Mutations in a minibinder designed against an HTH cro/C1-type domain-containing protein

The target was an HTH cro/C1-type domain-containing protein from Alphaproteobacteria.

Target sequence: MENIRPLKTEDDYDWAIAEITKYFENEPEVGSPDGDRFDVLADLIEAYEARHYPIETLDPVTAIRAHMEMAGLKQLALAEIIGSASRASEILNRKRLLTMDMAHRIHKNWRIPAEVLIQPYHLAGDGEAKKAGVAARGR

Starting minibinder: SRSREEILFIAQVMSYLFTKILESIEDQEEKKKEAQRMLFRLKRLKKEAGDDEEIQKIIKDVQEYILRVLKEQ

The predicted pose of the binder on its target:
């Protein structure tokens, strides 16, 4: 087992992740030398992730798609909630952002936590959306 | 802090998605790295779940699956 060291680079992080994985199969006893090493590695990894990978939030569209797949729901079920088949398709393909009204309806009908649905995210073609409607005056 | 409802939903979805993501990765070295990162992310969620037996079981089951994937590498 290599000595624990500060995590300054992505290579250090990859090393620490690989190292701590060895403990998941055979978790060491709390307070043993290996248990202390496990705890220190975990703390270092958490600190690195907090600096470089801020809390990973489930993307609202990803959450909706996963819920639909797990529950056996088809796009028509979303269309009924939103009130538009075309808008349901656009939401699922990241061509249209969820409105607060849509998020509320999805929360009420499918019980997806509101905190998940209000997370910020980007459309698949954000650059093209910005081009619309800004013609001659933008020069 | 997250509510129990949010933690439970995240655990269910992460369990589903992690399984699908690992099944879709063809490159064995990439699959190994991703599986190792998934194990640690699940450890963080397990900590947030506290003593909740339902959430703990969901997380434990997917961790055991991921460990089996790593053994096949």
């Amino acid at each position: 087992m290599e000595n624990i060291r500060p995590l300054k680079t992505e290579d250090d992080y990859d090393w620490a992740i690989a190292e701590i994985t060895k403990y998941f199969e055979n978790e060491p006893e709390v307070g043993s030398p290996d248990g202390d090493r496990f705890d220190v590695l975990a703390d270092l990894i958490e600190a690195y992730e907090a600096r470089h990978y801020p809390i990973e939030t489930l993307d609202p569209v990803t959450a909706i798609r996963a819920h639909m797949e797990m529950a056996g729901l088809k796009q028509l079920a979303l269309a009924e909630i939103i009130g538009s088949a075309s808008r349901a398709s656009e939401i699922l393909n990241r061509k249209r952002l969820l409105t607060m009204d849509m998020a509320h309806r999805i929360h009420k009908n499918w019980r997806i936590p509101a905190e998940v649905l209000i997370q910020p995210y980007h459309l698949a073609g954000d650059g093209e959306a910005k081009k619309a409607g800004v013609a001659a005056r933008g020069r | 802090s997250r509510s129990r409802e949010e933690i439970l939903f995240i655990a269910q979805v992460m369990s589903y998605l992690f399984t699908k993501i690992l099944e879709s990765i063809e490159d064995q070295e990439e699959k190994k790295k991703e599986a190792q990162r998934m194990l640690f992310r699940l450890k963080r969620l397990k900590k947030e779940a506290g003593d909740d037996e339902e959430i703990q079981k969901i997380i434990k089951d997917v961790q055991e699956y991921i460990l089996r994937v790593l053994k096949e590498q």

All structures and effects on binding reported here were computed, not measured.

Mutant 1 changed the binder's arginine 2 to lysine and lysine 20 to phenylalanine, and ranked far worse than the starting design. In helix 1, Lys20 had formed a salt bridge with target Glu69, which an uncharged ring could not replace. Position 2, in the N-terminal loop, gave up only a glancing contact, so the broken bridge was the likelier cause.

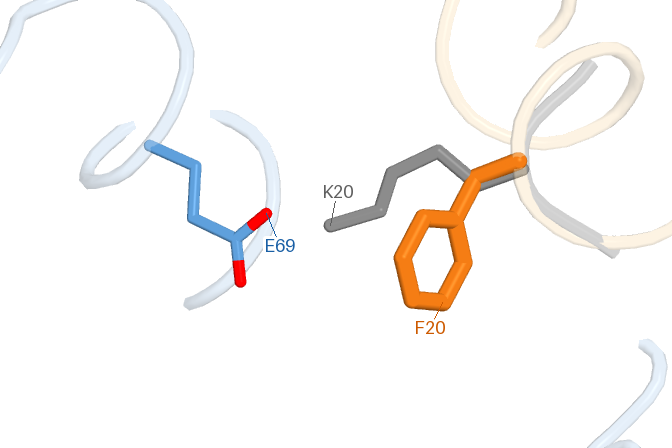
Lysine 20 to phenylalanine near target Glu69, with the old side chain gray, the new one orange and the target blue. In every panel, a dashed line is a polar contact in that particular model; the description keeps to bonds found in a majority of the models.

Mutant 2 combined glutamate 6 to lysine, tyrosine 16 to isoleucine and glutamine 36 to glutamate. The predicted loss was large. Originally, Glu6 and Tyr16 in helix 1 had met target Glu115 and Glu69, respectively, and Gln36 in helix 2 had rested on target Ala18 and Thr21. The mutant could not be placed reliably on the target, leaving the cause unresolved.

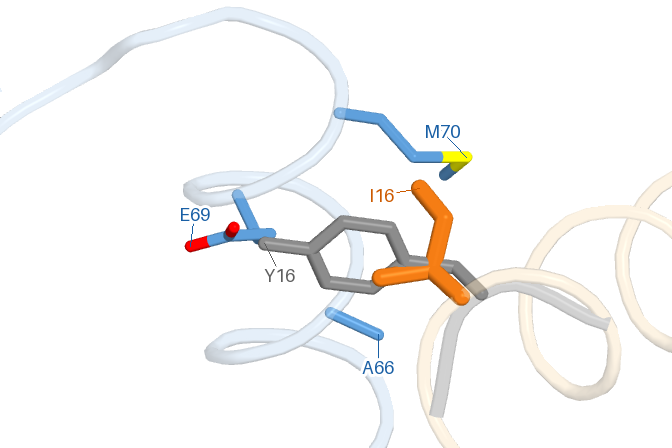
Tyrosine 16 to isoleucine, with target Ala66, Glu69 and Met70.

Mutant 3, with phenylalanine 9 to tyrosine, leucine 17 to phenylalanine and lysine 43 to tyrosine, ranked level with the start. In helix 1, Tyr9 hydrogen-bonded to the backbone of target Ala63 but lost packing against Leu58 and Val116, while Phe17 met target Thr62 instead of Ala66. In helix 2, Tyr43 added target Ala42 to the lysine's contacts with Phe24 and Phe38. Gains and losses may have cancelled.

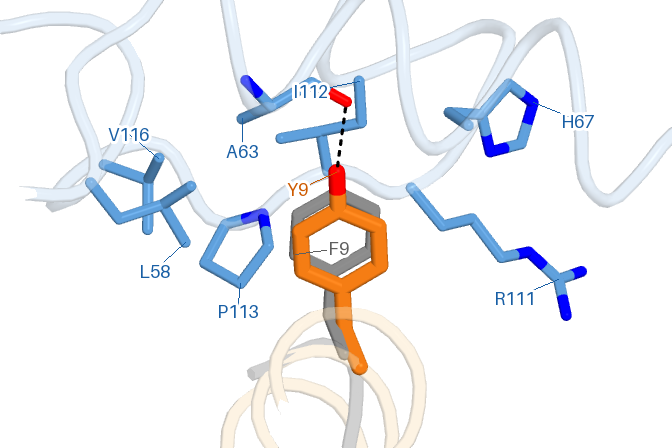
Phenylalanine 9 to tyrosine, with target Leu58, Ala63, Ile112, Pro113 and Val116.

Mutant 4 carried phenylalanine 9 to tyrosine, glutamine 36 to histidine and arginine 41 to aspartate, and was computed to be strongly unfavorable. No dependable binding pose emerged. Since Tyr9 had been tolerated in mutant 3, suspicion fell on the helix 2 mutations. Arg41 had grazed target Glu56, where an aspartate might be repelled.

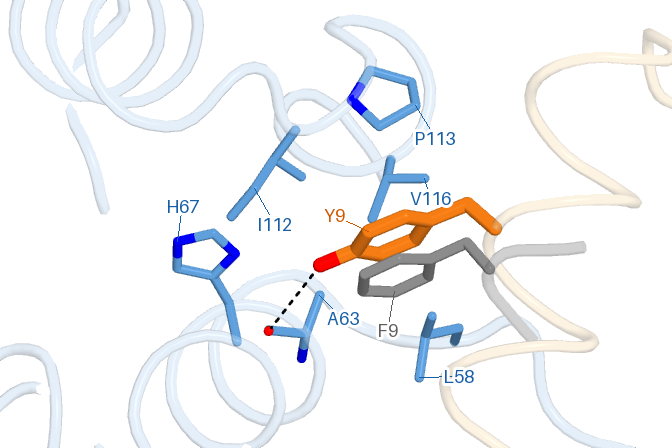
Phenylalanine 9 to tyrosine, with target Ala63, Ile112 and Pro113.

In mutant 5, glutamate 6 to alanine and arginine 37 to lysine outperformed the start in silico. Ala6 still lay against target Glu115, now without a like charge, and the binder's Ser3 gained hydrogen bonds to that glutamate. In helix 2, Lys37 gave up the arginine's salt bridges to target Glu10 and Asp14 and most of its packing on Tyr13 and Ile17. Relief of repulsion at position 6 was therefore the more plausible benefit. Both mutations were kept in what became the best design so far.

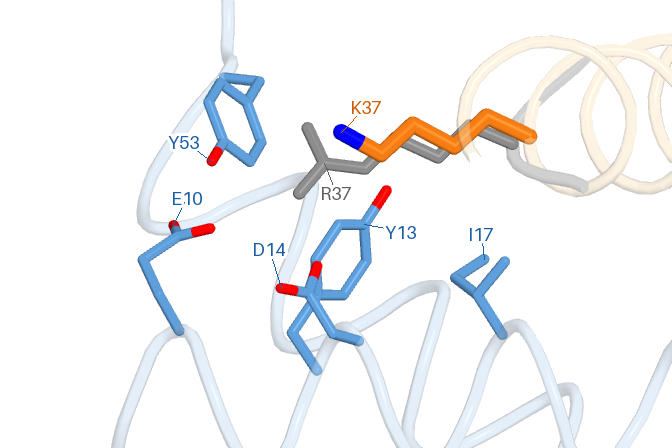
Arginine 37 to lysine, with target Glu10, Tyr13, Asp14 and Ile17.

Mutant 6 added arginine 41 to glutamine, lysine 43 to tyrosine and glutamine 63 to lysine, for a predicted gain over mutant 5. Positions 41 and 63 had lacked stable contacts. Now Gln41 hydrogen-bonded to target Thr57, and Lys63 in helix 3 paired with target Glu27. Tyr43 covered target Phe24, Phe38 and Ala42, a hydrophobic patch suited to a ring. The binder's Phe40 also reached target Phe24, and its Lys47 bridged to target Glu46. No single mutation could be credited, and all three were carried forward in the new best design so far.

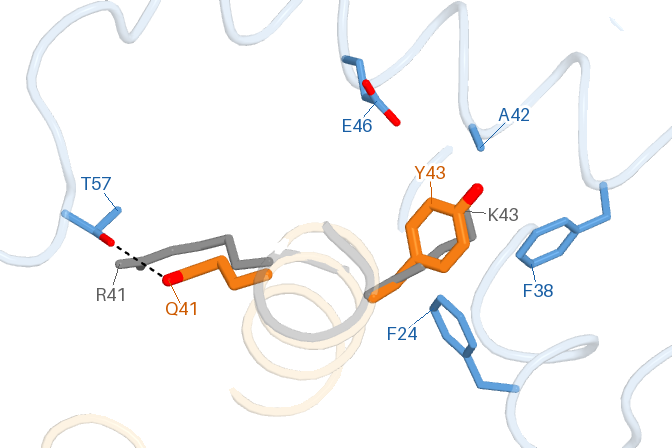
Lysine 43 to tyrosine and arginine 41 to glutamine, with target Phe24, Phe38, Ala42 and Thr57.

Mutant 7 introduced glutamate 5 to valine, leucine 39 to phenylalanine and phenylalanine 40 to leucine. It underperformed the best design so far by a wide margin in silico. Phe40, in helix 2, had filled a pocket lined by target Ile17, Ile20, Phe24, Ala42, Ile45, Glu46 and Glu49, whereas Leu40 met only Ile45. Phe39 stayed on target Phe24 and Val5 settled against target Pro113, so the underfilled pocket probably drove the loss.

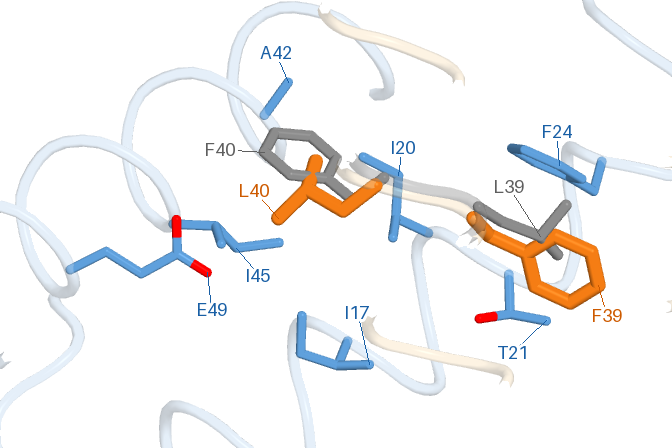
Phenylalanine 40 to leucine and leucine 39 to phenylalanine, with target Ile17, Ile20, Phe24 and Ile45.

Tyrosine 16 to phenylalanine and arginine 44 to lysine, in mutant 8, were computed to be neutral and were not kept. Phe16 lost the hydrogen bond to target Glu69 but still lay against Glu69 and Met70. Lys44, in helix 2, preserved the salt bridge with target Glu49. Neither the hydroxyl nor the guanidinium group appeared essential.

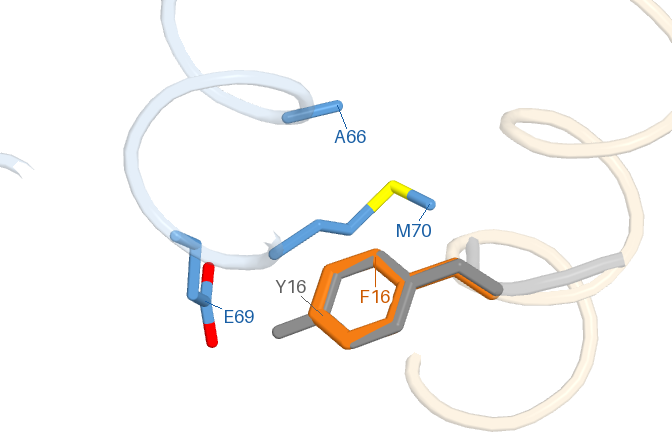
Tyrosine 16 to phenylalanine, with target Ala66, Glu69 and Met70.

Mutant 9 changed phenylalanine 9 to tyrosine, leucine 39 to phenylalanine and phenylalanine 40 to tyrosine, and ranked far worse than the best design so far. Tyr40 kept target Ile17, Ile45 and Glu49 but lost Ile20, Phe24, Ala42 and Glu46, suggesting that a hydroxyl fitted poorly in this largely nonpolar pocket. Tyr9 also left target Ala63, and Phe39 added target Thr21, so the blame could not be assigned firmly.

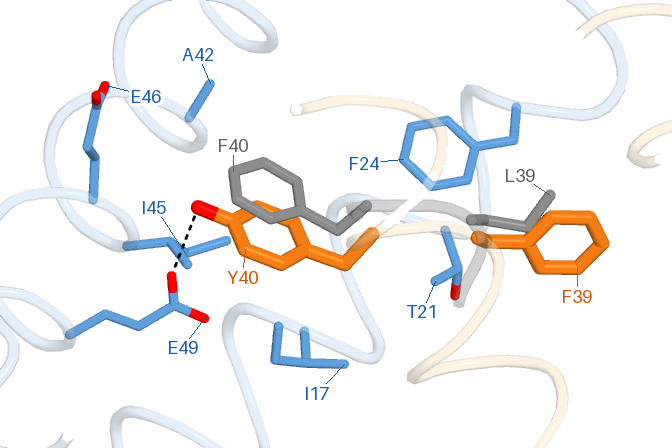
Phenylalanine 40 to tyrosine and leucine 39 to phenylalanine, with target Ile17, Thr21, Phe24 and Ile45.

Mutant 10 paired arginine 44 to lysine with glutamate 53 to proline, giving neither a predicted gain nor a loss. Lysine again reproduced the arginine's packing on target Glu46 and its bridge to Glu49. Position 53, in helix 3, stayed clear of the target with either residue.

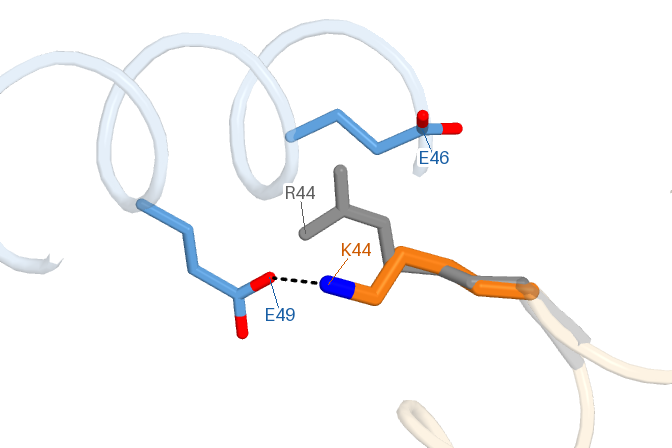
Arginine 44 to lysine, with target Glu46 and Glu49.

With alanine 6 to isoleucine, isoleucine 10 to valine and lysine 63 to phenylalanine, mutant 11 ranked alongside the best design so far. Ile6 reached target Pro113, but the binder's Ser3 lost its hydrogen bonds to target Glu115. The shorter Val10, in helix 1, largely withdrew from target Leu58 and Val116. Phe63 traded the bridge to target Glu27 for packing on Phe24. The new nonpolar contacts may have offset these losses.

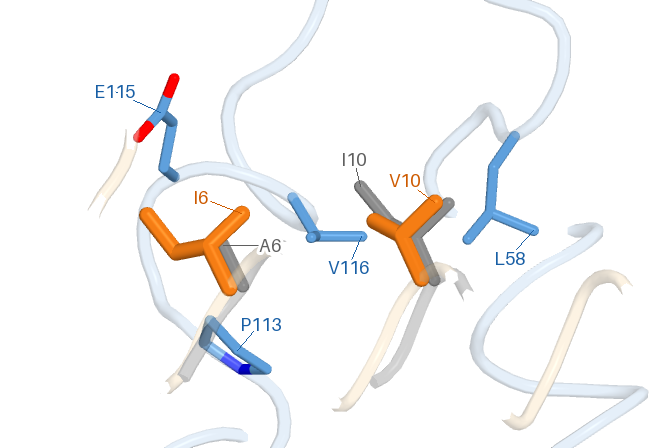
Alanine 6 to isoleucine and isoleucine 10 to valine, with target Leu58, Pro113, Glu115 and Val116.

Mutant 12 comprised serine 1 to aspartate, glutamine 12 to leucine and lysine 37 to arginine, and its computed effect was negligible. Positions 1 and 12 remained marginal, near target Glu115 and Met70, respectively. Arg37 recovered its bridges to target Glu10 and Asp14 and its packing on Tyr13 and Ile17, but also approached the like-charged target Arg137. The result supported position 6 as the source of the gain in mutant 5.

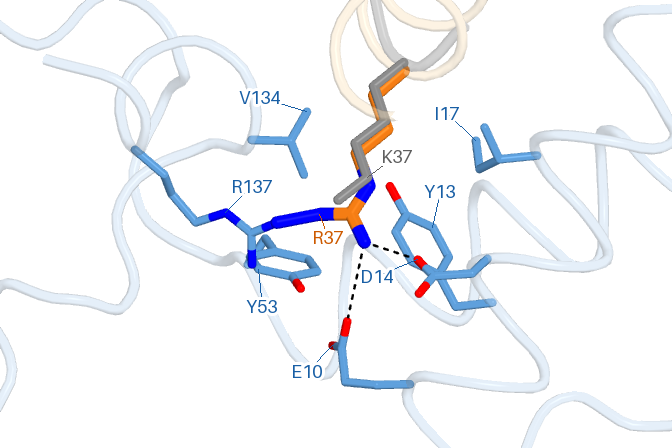
Lysine 37 to arginine, with target Glu10, Tyr13, Asp14, Ile17 and Arg137.

Mutant 13 tested glutamate 5 to valine, glutamine 36 to arginine and lysine 63 to arginine, and matched the best design so far in silico. Val5 met target Pro113, and Arg36 lay on target Ala18 and Thr21 as the glutamine had. Arg63 exchanged the bridge to target Glu27 for a hydrogen bond to the Phe24 backbone. The tolerance of Val5 further implicated helix 2 in mutant 7.

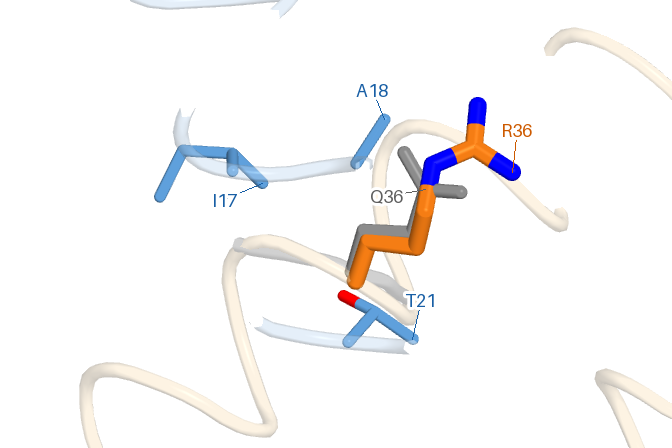
Glutamine 36 to arginine, with target Ile17, Ala18 and Thr21.

Isoleucine 10 to alanine, glutamine 36 to methionine and phenylalanine 40 to valine gave mutant 14 a large predicted loss. Val40 only skimmed the pocket that the ring had filled, and Ala10 no longer reached target Leu58 or Val116. Met36 kept target Thr21 and swapped Ala18 for Ile17. Shrinking hydrophobic side chains on both helices was the probable cause.

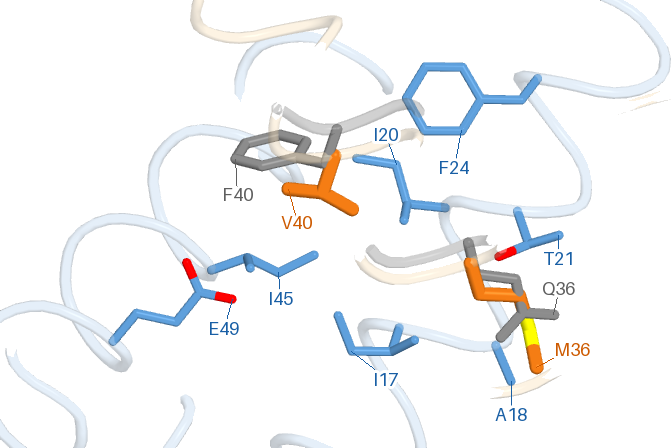
Phenylalanine 40 to valine and glutamine 36 to methionine, with target Ile17, Ile20, Thr21, Phe24 and Ile45.

Mutant 15 changed phenylalanine 9 to leucine, phenylalanine 40 to asparagine and tyrosine 43 to leucine. The combination was computed to be highly unfavorable. Asn40 offered a hydrogen bond to target Glu49 in place of all the ring's packing. Leu9 lost target Ala63 and Ile112, Leu43 lost target Ala42, and the binder's Leu17 and Gln36 also lost their packing. A polar bond apparently could not repay so much lost nonpolar contact.

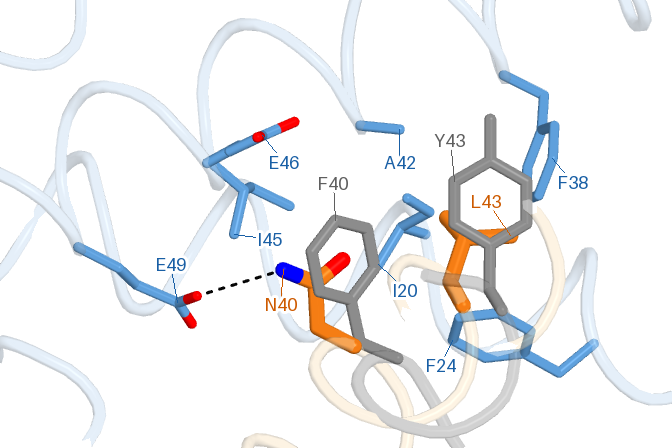
Phenylalanine 40 to asparagine and tyrosine 43 to leucine, with target Phe24, Phe38, Ala42, Ile45 and Glu49.

Mutant 16, bearing glutamine 12 to valine, lysine 33 to methionine and arginine 44 to histidine, ranked about the same as the best design so far. Val12 stayed peripheral. Met33, in helix 2, replaced a salt bridge to target Asp14 with packing, while the binder's Lys37 took over the bridge. His44 held target Glu49 through a hydrogen bond, suggesting that a polar partner sufficed there.

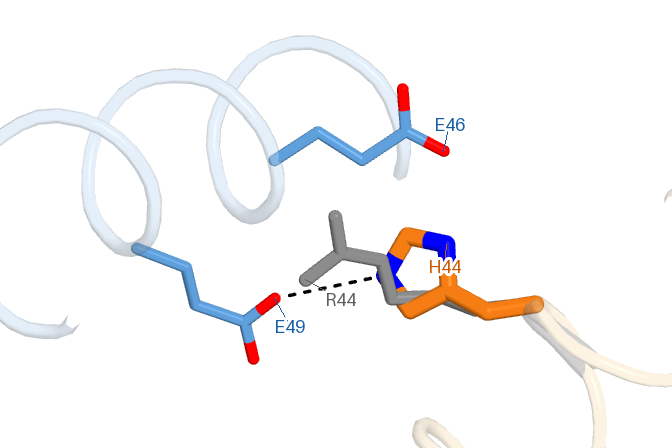
Arginine 44 to histidine, with target Glu46 and Glu49.

Mutant 17 combined arginine 2 to tyrosine, serine 3 to leucine and leucine 67 to arginine, and underperformed markedly in silico. Tyr2 remained marginal, but Leu3 lost the serine's hydrogen bonds to target Glu115, and the binder's Ala6 left that residue too. In helix 3, Arg67 scarcely reached target Phe24 and Glu25, against which the leucine had rested. Because mutant 11 had tolerated losing the Ser3 bonds, position 67 may have mattered more.

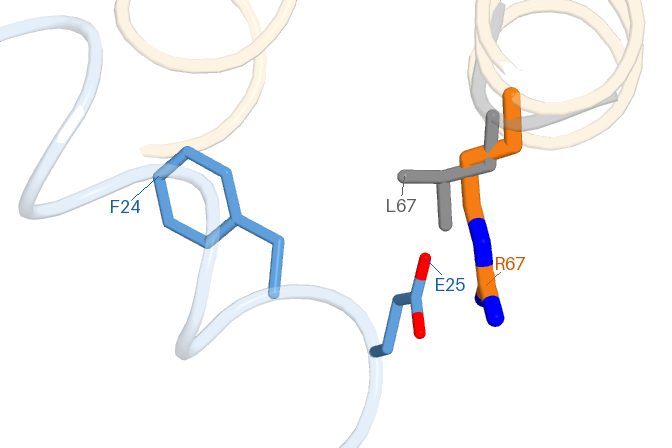
Leucine 67 to arginine, with target Phe24 and Glu25.

In mutant 18, tyrosine 16 to valine, lysine 37 to arginine and lysine 63 to asparagine left predicted binding essentially unchanged. Val16 kept target Met70 but lost Glu69, and Asn63 gave up the bridge to target Glu27. Arg37 again paired with target Glu10 and Asp14, possibly compensating.

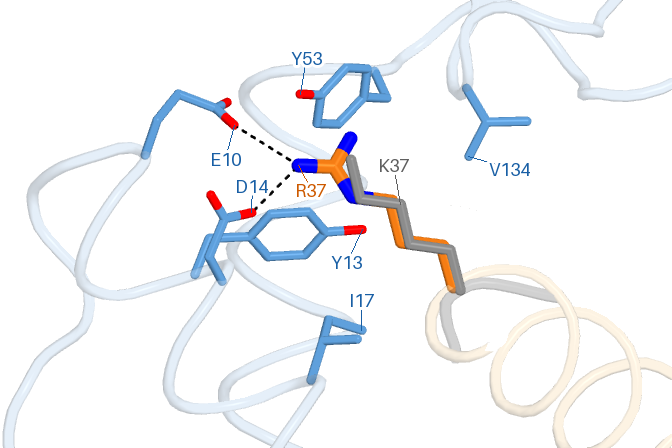
Lysine 37 to arginine, with target Glu10, Tyr13, Asp14 and Ile17.

Mutant 19 changed methionine 14 to tyrosine and glutamine 36 to glutamate, and ranked neither better nor worse. In helix 1, Tyr14 turned a faint contact with target Thr57 into a hydrogen bond, although the binder's Phe40 lost target Phe24. Glu36 still rested on target Ala18 and Thr21, so this mutation alone was unlikely to explain mutant 2.

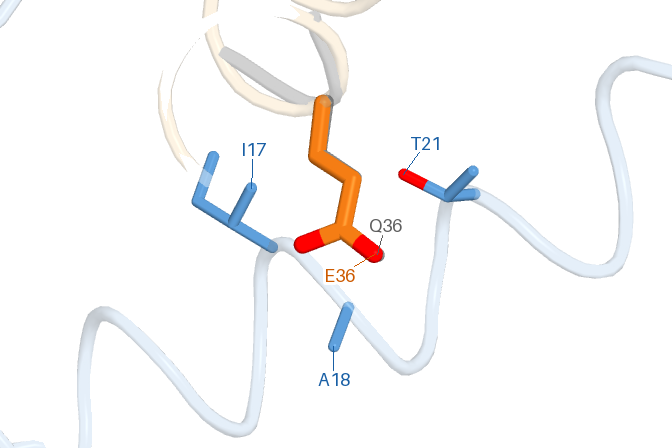
Glutamine 36 to glutamate, with target Ile17, Ala18 and Thr21.

The best design overall was mutant 6, which ranked far better than the start and had a confidently modelled interface. It carried glutamate 6 to alanine, arginine 37 to lysine, arginine 41 to glutamine, lysine 43 to tyrosine and glutamine 63 to lysine.

Final minibinder: SRSREAILFIAQVMSYLFTKILESIEDQEEKKKEAQKMLFQLYRLKKEAGDDEEIQKIIKDVKEYILRVLKEQ

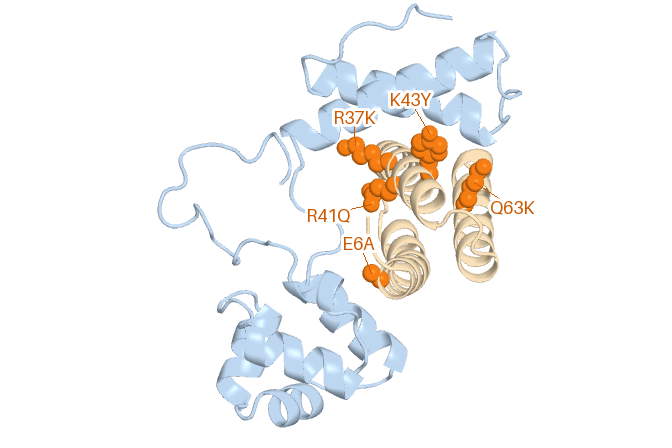
The final complex, with the target pale blue, the binder pale orange and side chains that differ from the start as orange spheres.

The predictions favored a binder with hydrophobic anchors and polar partners for the target's many acidic residues. The clearest preference was for phenylalanine at binder position 40, in the pocket around target Ile17, Ile20 and Ile45. Every mutant with a smaller or more polar residue there suffered a large predicted loss, though each carried other mutations. Binder Tyr43, Leu39 and Leu67 gathered around target Phe24. On helix 1, Phe9, Ile10, Val13 and Leu17 covered the nonpolar surface spanning target Leu58, Ala63, Ala66, Ile112 and Val116.

Around these anchors, the models favored an uncharged binder residue 6 beside target Glu115, Lys20 opposite target Glu69, Gln41 beside target Thr57, and a cation or hydrogen-bond donor at position 44 for target Glu49. Binder positions 12, 16, 36, 37 and 63 accepted alternatives. The predictions argued against shrinking the anchors, placing acids beside target glutamates and, more tentatively, removing the charge at position 20 or adding one at position 67.